Engineer: The target is a Bacteroidales bacterium protein containing the C-terminal domain of the chromosomal replication initiator DnaA: MDKINIELHENCENWVMYEFAKRLGITPMQLIAPNKKPRISDVRQLYCKLRYELHGLTFVELGEELGRAHTTVRYGVLRINDLLRLNDKRTLAMWNRVRDISELPI

The starting design is an 87-residue minibinder: SAAKEFKDAIKEINKKYKKELAKAGTDRAKRKAVRQAMFADVKKATKALVKSGNPFAKKFYDKYKDKQLLEPFGGVVQVVLEHMKSQ

Predicted structure:
Amino acid sequence: MDKINIELHENCENWVMYEFAKRLGITPMQLIAPNKKPRISDVRQLYCKLRYELHGLTFVELGEELGRAHTTVRYGVLRINDLLRLNDKRTLAMWNRVRDISELPI
Amino acid sequence: SAAKEFKDAIKEINKKYKKELAKAGTDRAKRKAVRQAMFADVKKATKALVKSGNPFAKKFYDKYKDKQLLEPFGGVVQVVLEHMKSQ
């Protein structure tokens, strides 16, 4: 096993977050860090949608992952669903890149 | 092979728990229980792979077997699948 595979092992503790971030060209730290940039907020809310709706995490569990209150997570899922319902092109493009991520990488 | 059996087990676990999450709907307690059951099954499949002598499975199983962290076993699956592709 070479150095690259070892680094993947060390980053695998939250595989879904790493895969999600990789597909959207950001880092997992950008999802966790307290920043207000609208692009990162949209991406974080989309992560919450994936995990809540498709993977079955609770808002509390997601809040613990992201360092946010569960009410912020709930609001984010509702907001990003509104953007998708309105056919927001950027949000749809991002969702299409990540919506098939599963908790088990098969 | 043991790696193939592990891959097949993970596929069946993934299929089963997608159905179980759909049954749980929006019930928070039921969703949590389904995820806990899913990762218990992944842990069991990983243990079987460890018994077959897979050193990567053993490393991660020993590191995470007593923890309540749910995500590490996704990493084990990814590493095993990548190792199989390089064979």
């Amino acid at each position: 096993m070479d150095k690259i595979n070892i680094e993947l092992h060390e980053n695998c503790e939250n595989w879904v977050m790493y895969e999600f971030a990789k597909r959207l060209g950001i880092t997992p730290m950008q999802l966790i860090a307290p920043n207000k940039k609208p692009r990162i907020s949209d991406v974080r809310q989309l992560y919450c949608k994936l995990r809540y709706e498709l993977h079955g995490l609770t808002f509390v569990e997601l809040g613990e992952e992201l360092g946010r209150a569960h009410t912020t997570v709930r609001y984010g899922v509702l907001r990003i669903n509104d953007l998708l319902r309105l056919n927001d092109k950027r949000t749809l493009a991002m969702w299409n890149r990540v919506r098939d991520i599963s908790e088990l990488p098969i | 092979s043991a790696a193939k059996e592990f891959k097949d087990a993970i596929k069946e676990i993934n299929k089963k728990y997608k159905k179980e999450l759909a049954k749980a709907g929006t019930d928070r307690a039921k969703r949590k229980a389904v995820r806990q059951a899913m990762f218990a099954d992944v842990k069991k499949a990983t243990k079987a792979l460890v018994k077959s002598g897979n050193p990567f499975a053993k490393k991660f199983y020993d590191k995470y077997k007593d923890k309540q962290l749910l995500e590490p076993f996704g990493g084990v699956v990814q590493v095993v699948l990548e190792h199989m592709k390089s064979q």

Where do they meet?

Analyst: Binder helix 2 lies along target Y52 to T58 and reaches E103. Helices 1 and 4 meet the target's nonpolar tail, L104 to I106, while helices 3 and 4 face its stretch from H9 to W15. All structures here are modeled, and the effects on binding are estimates untested by experiment.

Engineer: The starting design is our incumbent. What do R28->Y and R35->L in helix 2 do?

Analyst: They are predicted to weaken binding greatly. Binder R28 rests on target T58, while binder R35 makes a salt bridge with target E103 and a hydrogen bond to the H55 backbone. Leucine can make neither, a plausible cost, but the variant has no reliable placement to inspect.

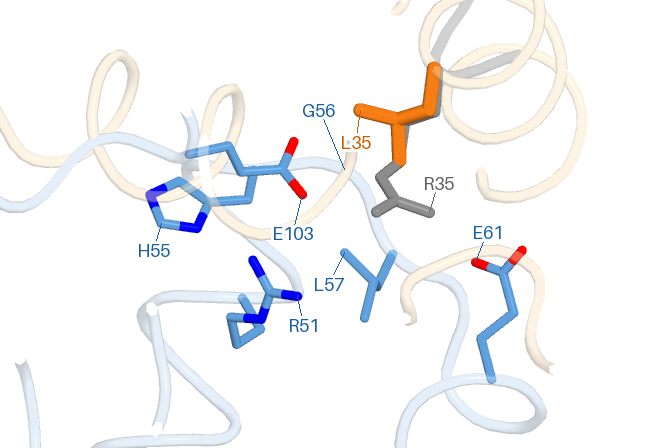
R35->L is overlaid on the earlier pose, with the old side chain gray, the new one orange and target residues, including H55 and E103, blue. The close-ups each come from a single predicted structure, whose polar contacts are dashed; the description keeps to bonds found in a majority of the models.

Engineer: How about I10->P in helix 1 with Q78->L in helix 4?

Analyst: The calculation disfavors the pair. Binder I10 contacts target I106, and binder Q78 lies against target W15 and P105. Proline may disrupt the helix, and leucine removes a polar amide, though the new contacts are too uncertain to confirm either explanation.

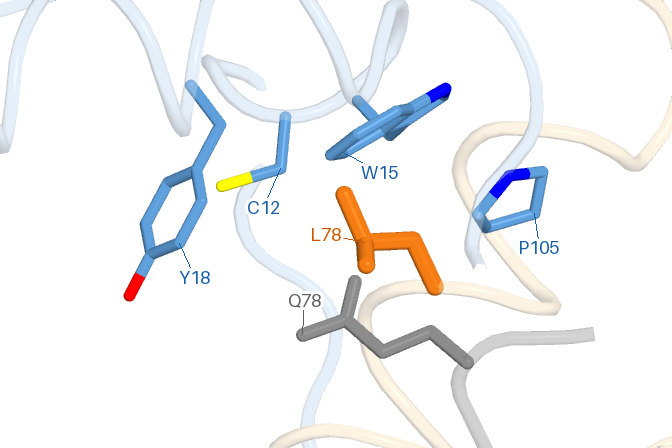
Q78->L is shown with target W15 and P105.

Engineer: And L21->T in helix 1 with F56->M in helix 3?

Analyst: That is predicted to be damaging. Binder L21 covers target G56, and binder F56 meets target H9. A shorter, polar threonine and a flexible methionine may cover these spots less well, but no dependable pose emerges.

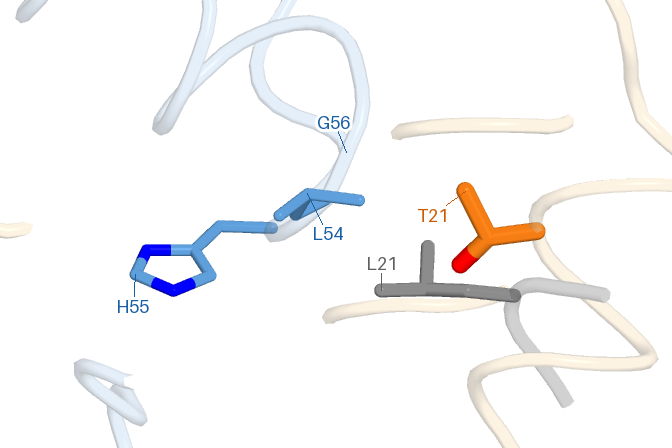
L21->T appears beside target L54, H55 and G56.

Engineer: What if the edits are L21->A and, in helix 4, L81->A?

Analyst: Binding is predicted to weaken. The leucines touch target G56 and I106 respectively, so trimming both probably removes nonpolar packing in separate places. Where the binder then sits is unclear.

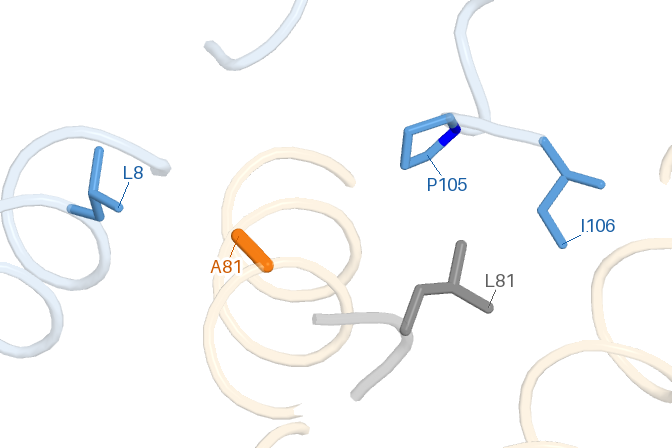
L81->A is overlaid on the earlier pose near target P105 and I106.

Engineer: What about E71->A and Q78->A, both in helix 4?

Analyst: This variant is disfavored by the calculation. Binder E71 touches target N14 and pairs with the charge of target R51. Alanines leave no polar side chain there and less bulk near target W15 and P105. Either could matter, and the pose is unresolved.

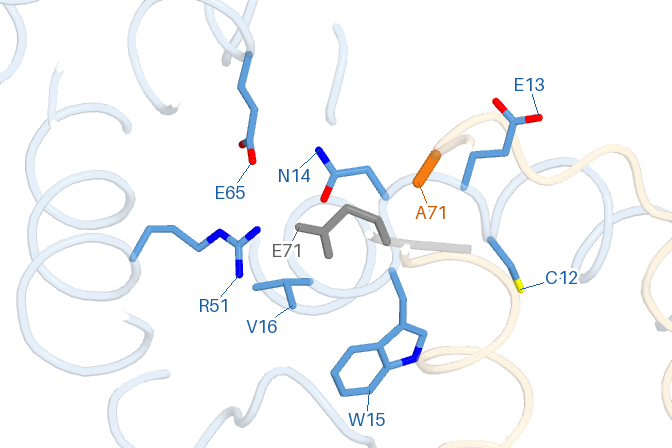
E71->A is overlaid on the earlier pose near target N14, W15 and R51.

Engineer: How do K11->I in helix 1 and G75->Y in helix 4 fare?

Analyst: They are predicted to strengthen binding greatly, and this variant becomes the incumbent. Binder G75 only grazes target C12 and W15, whereas tyrosine nestles against target H9, E13, N14, W15 and Y18 and hydrogen-bonds to the C12 backbone. Binder E71 also gains a backbone hydrogen bond with target W15, and position 11 keeps its contact with target I106. Filling vacant space with a ring is the likely benefit, though the edits are not separated.

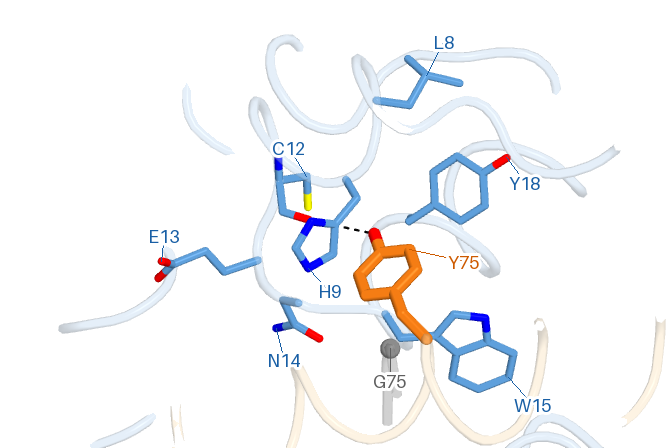
G75->Y is shown among target H9, C12, E13, N14, W15 and Y18.

Engineer: From there, what do P72->R and L81->M in helix 4 do?

Analyst: The calculation strongly disfavors them. Arginine touches target E13 as proline does, without gaining a salt bridge, and methionine loses leucine's hold on target P105 and I106. The binder shifts, and its Y75 loses the bond to target C12, so the cost may extend beyond the edited sites.

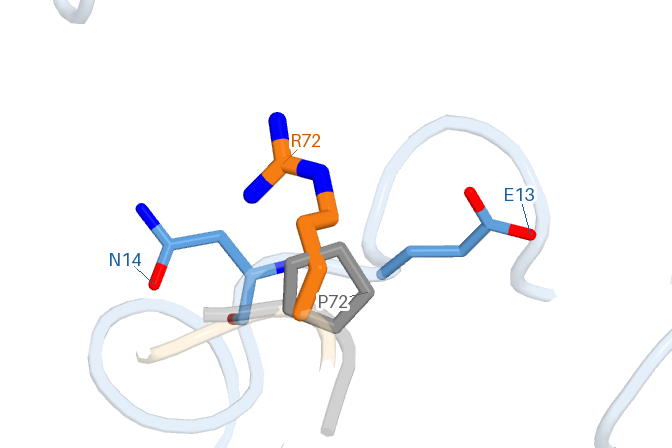
P72->R appears with target E13 and N14.

Engineer: And F60->V in helix 3, with V79->A and E82->D in helix 4?

Analyst: The set is predicted to be advantageous and joins the incumbent. Position 60 has no lasting target contact either way. Binder V79 rests on target M1 and I4, while alanine only brushes M1 and N5. Binder E82 skims target I4, and aspartate drops that touch. All three side chains shrink, but the contacts do not explain the gain.

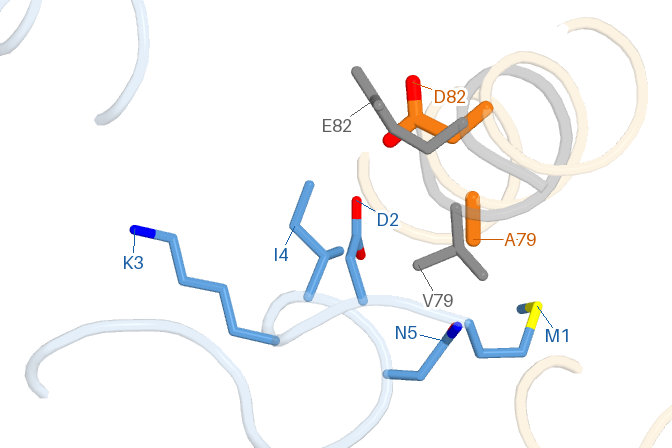
V79->A and E82->D are shown near target M1, I4 and N5.

Engineer: What comes of K32->R in helix 2, K59->E in helix 3 and Q78->A?

Analyst: Together they are predicted to weaken binding. Arginine turns a faint touch on target E61 into a salt bridge and bonds to the G56 backbone. Binder position 59 loses a marginal contact with target I6, and A78 still meets target P105. However, the binder moves and its L21 leaves target H55 and G56, which may outweigh the new bonds.

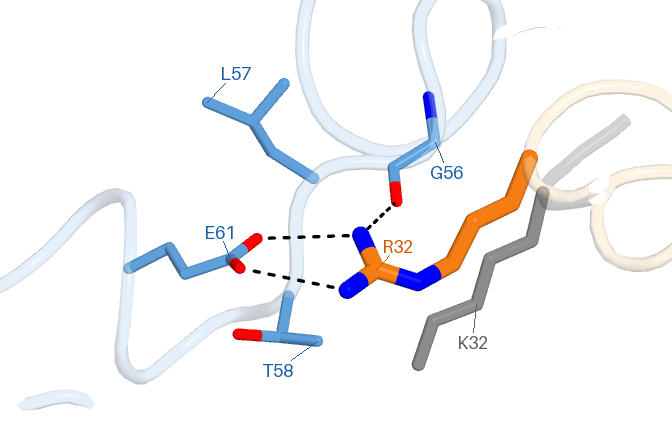
K32->R is shown near target G56 and E61, with the old binder overlaid on the new pose.

Engineer: How about N14->W in the binder's helix 1, with R35->Q and E71->T?

Analyst: These are predicted to be very damaging. Tryptophan adds packing against target S102 and I106, but both salt bridges, to target E103 and R51, disappear. Glutamine bonds to the backbone of target L54 instead of H55, and threonine lies against target W15 and V16. The pose shifts, again dislodging binder L21. Lost polar anchoring may be responsible.

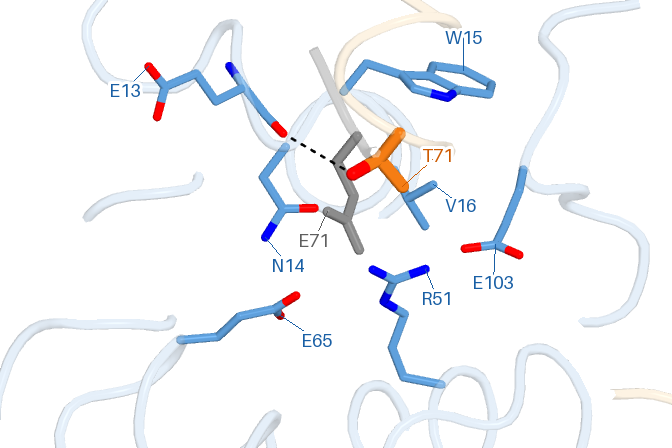
E71->T appears with target W15, V16 and R51.

Engineer: What about R35->A with L81->F?

Analyst: Predicted binding weakens sharply. Alanine hardly reaches target E103, giving up arginine's salt bridge and backbone bond. Phenylalanine keeps target I106 but loses P105, and the binder shifts. Both sites plausibly contribute.

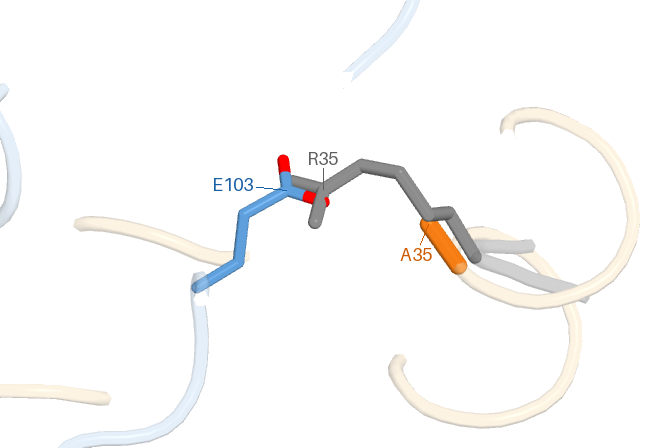
R35->A is shown with target E103, the old binder overlaid on the new pose.

Engineer: And R28->Y paired with L70->Q in helix 4?

Analyst: The pair is heavily disfavored by the calculation. Tyrosine retains arginine's contact with target T58, but glutamine loses leucine's packing against target E103. Neighboring binder E71 also loses its backbone bond to target W15. Binder L70 may help seat this end of the helix, although the tyrosine could share the blame.

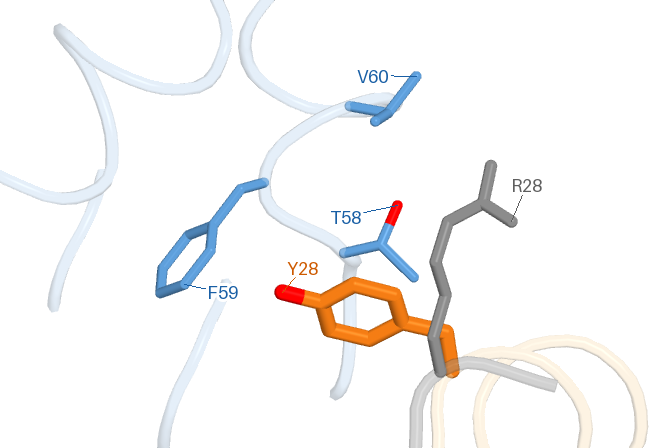
R28->Y appears beside target T58, F59 and V60.

Engineer: What happens with K32->L and Q78->L?

Analyst: They are predicted to be highly damaging. Position 32 loses its slight touch on target E61, while L78 adds target W15 to its P105 contact. Elsewhere, binder R28 leaves target T58 and binder Y64 loses its hydrogen bond to target E13. The extra nonpolar contact apparently fails to compensate.

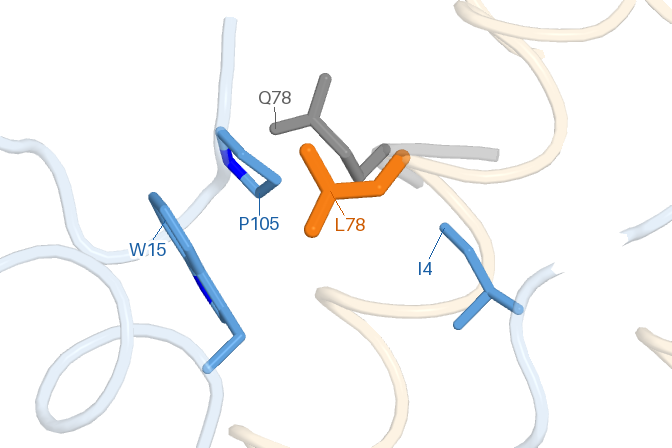
Q78->L is shown with target I4, W15 and P105.

Engineer: How do E71->S and P72->V fare?

Analyst: The calculation favors them, and both enter the incumbent. Glutamate pairs with target R51 but sits near the like charges of target E65 and E103. Serine hydrogen-bonds to both R51 and E103 and keeps the backbone bond with target W15, probably relieving repulsion. Valine has the backbone NH that proline lacks, and it gains a backbone hydrogen bond with target E13 plus packing against L8. Either edit could supply the benefit.

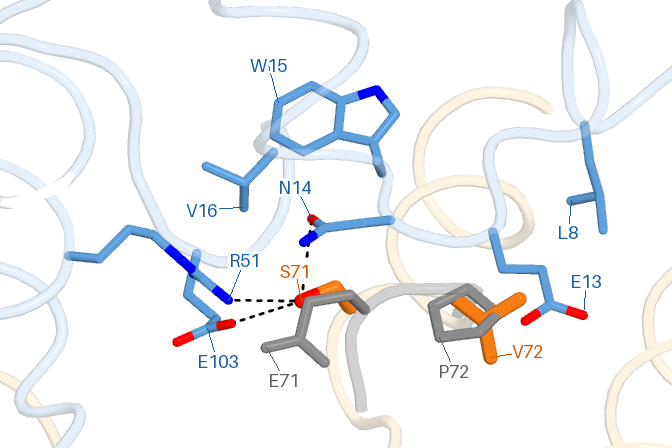
E71->S and P72->V are shown with target L8, E13, W15, R51 and E103.

Engineer: What about K32->R, V60->L and Q78->A on that binder?

Analyst: Binding is predicted to weaken substantially. Position 32 trades its contact with target T58 for an E61 salt bridge and a G56 backbone bond. Binder L60 just grazes target I6, and A78 touches target W15 as well as P105. As before with R32 and A78 together, the pose moves and binder L21 comes off target H55 and G56, a possible cause.

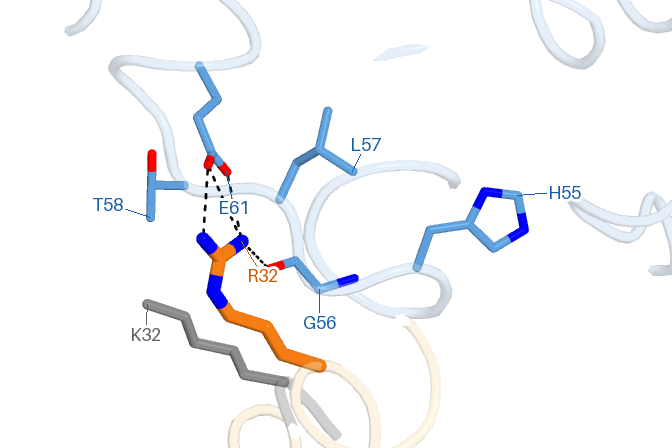
K32->R is shown near target G56, T58 and E61, with the old binder overlaid on the new pose.

Engineer: And R35->E with V42->L, both in helix 2?

Analyst: The calculation disfavors them by a wide margin. Glutamate would put a negative charge near target E103, arginine's former partner, so repulsion is plausible. Binder V42 scarcely reaches target L104, and without a trustworthy pose the leucine's part is unknown.

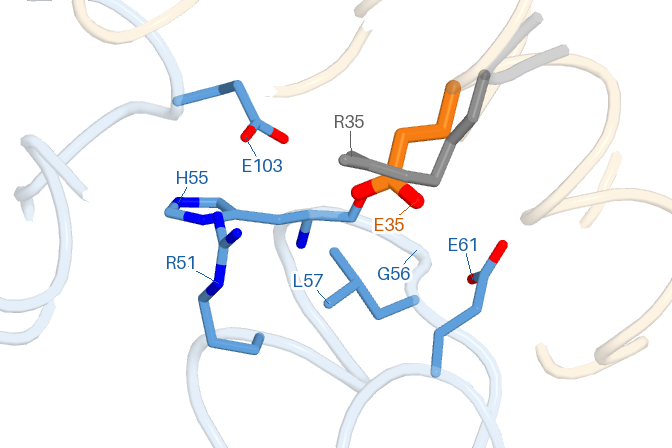
R35->E is overlaid on the earlier pose near target R51, H55 and E103.

Engineer: Which design comes out best overall?

Analyst: The incumbent carrying K11->I, F60->V, E71->S, P72->V, G75->Y, V79->A and E82->D is strongly favored over the start, and its interface is modeled with confidence. Its sequence is: SAAKEFKDAIIEINKKYKKELAKAGTDRAKRKAVRQAMFADVKKATKALVKSGNPFAKKVYDKYKDKQLLSVFGYVVQAVLDHMKSQ

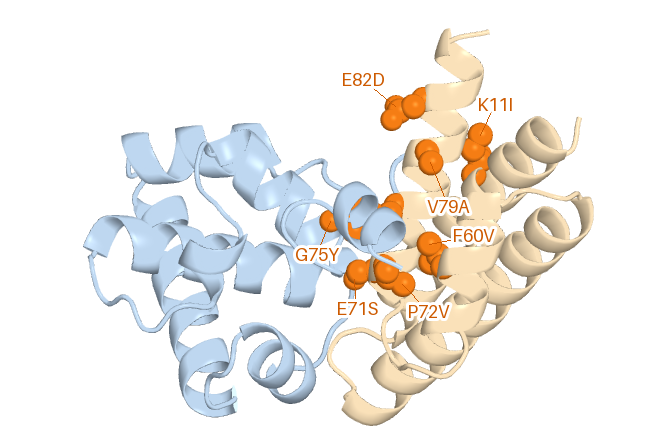
The final complex shows the target in pale blue and the binder in pale orange, with side chains that differ from the start as orange spheres.

Engineer: So what does this target want from a binder?

Analyst: In helix 4, the predictions favor tyrosine at 75, filling the space between target H9 and Y18 and bonding to the C12 backbone. They favor a small, neutral hydrogen-bonding serine at 71 between target R51 and E103, with valine at 72 pairing with the target's E13 backbone. Binder L70 packs against target E103, while binder I10, I11, V77 and L81 give the target's tail an aliphatic partner. Smaller side chains are accepted at peripheral binder positions 60, 79 and 82.

In helix 2, they favor arginine at 35, linking target E103 to the H55 backbone, with binder R31 bonding to the backbones of target Y52 and L57. Nearby, binder L21 covers target H55 and G56.

The calculation disfavors every variant that replaces binder L21, R28, K32, R35, Q78 or L81, as well as those bringing proline to 10, glutamine to 70 or arginine to 72. It also disfavors added contacts that come with L21 being pulled off the target. Because the edits always come in groups, each single-position preference remains an inference.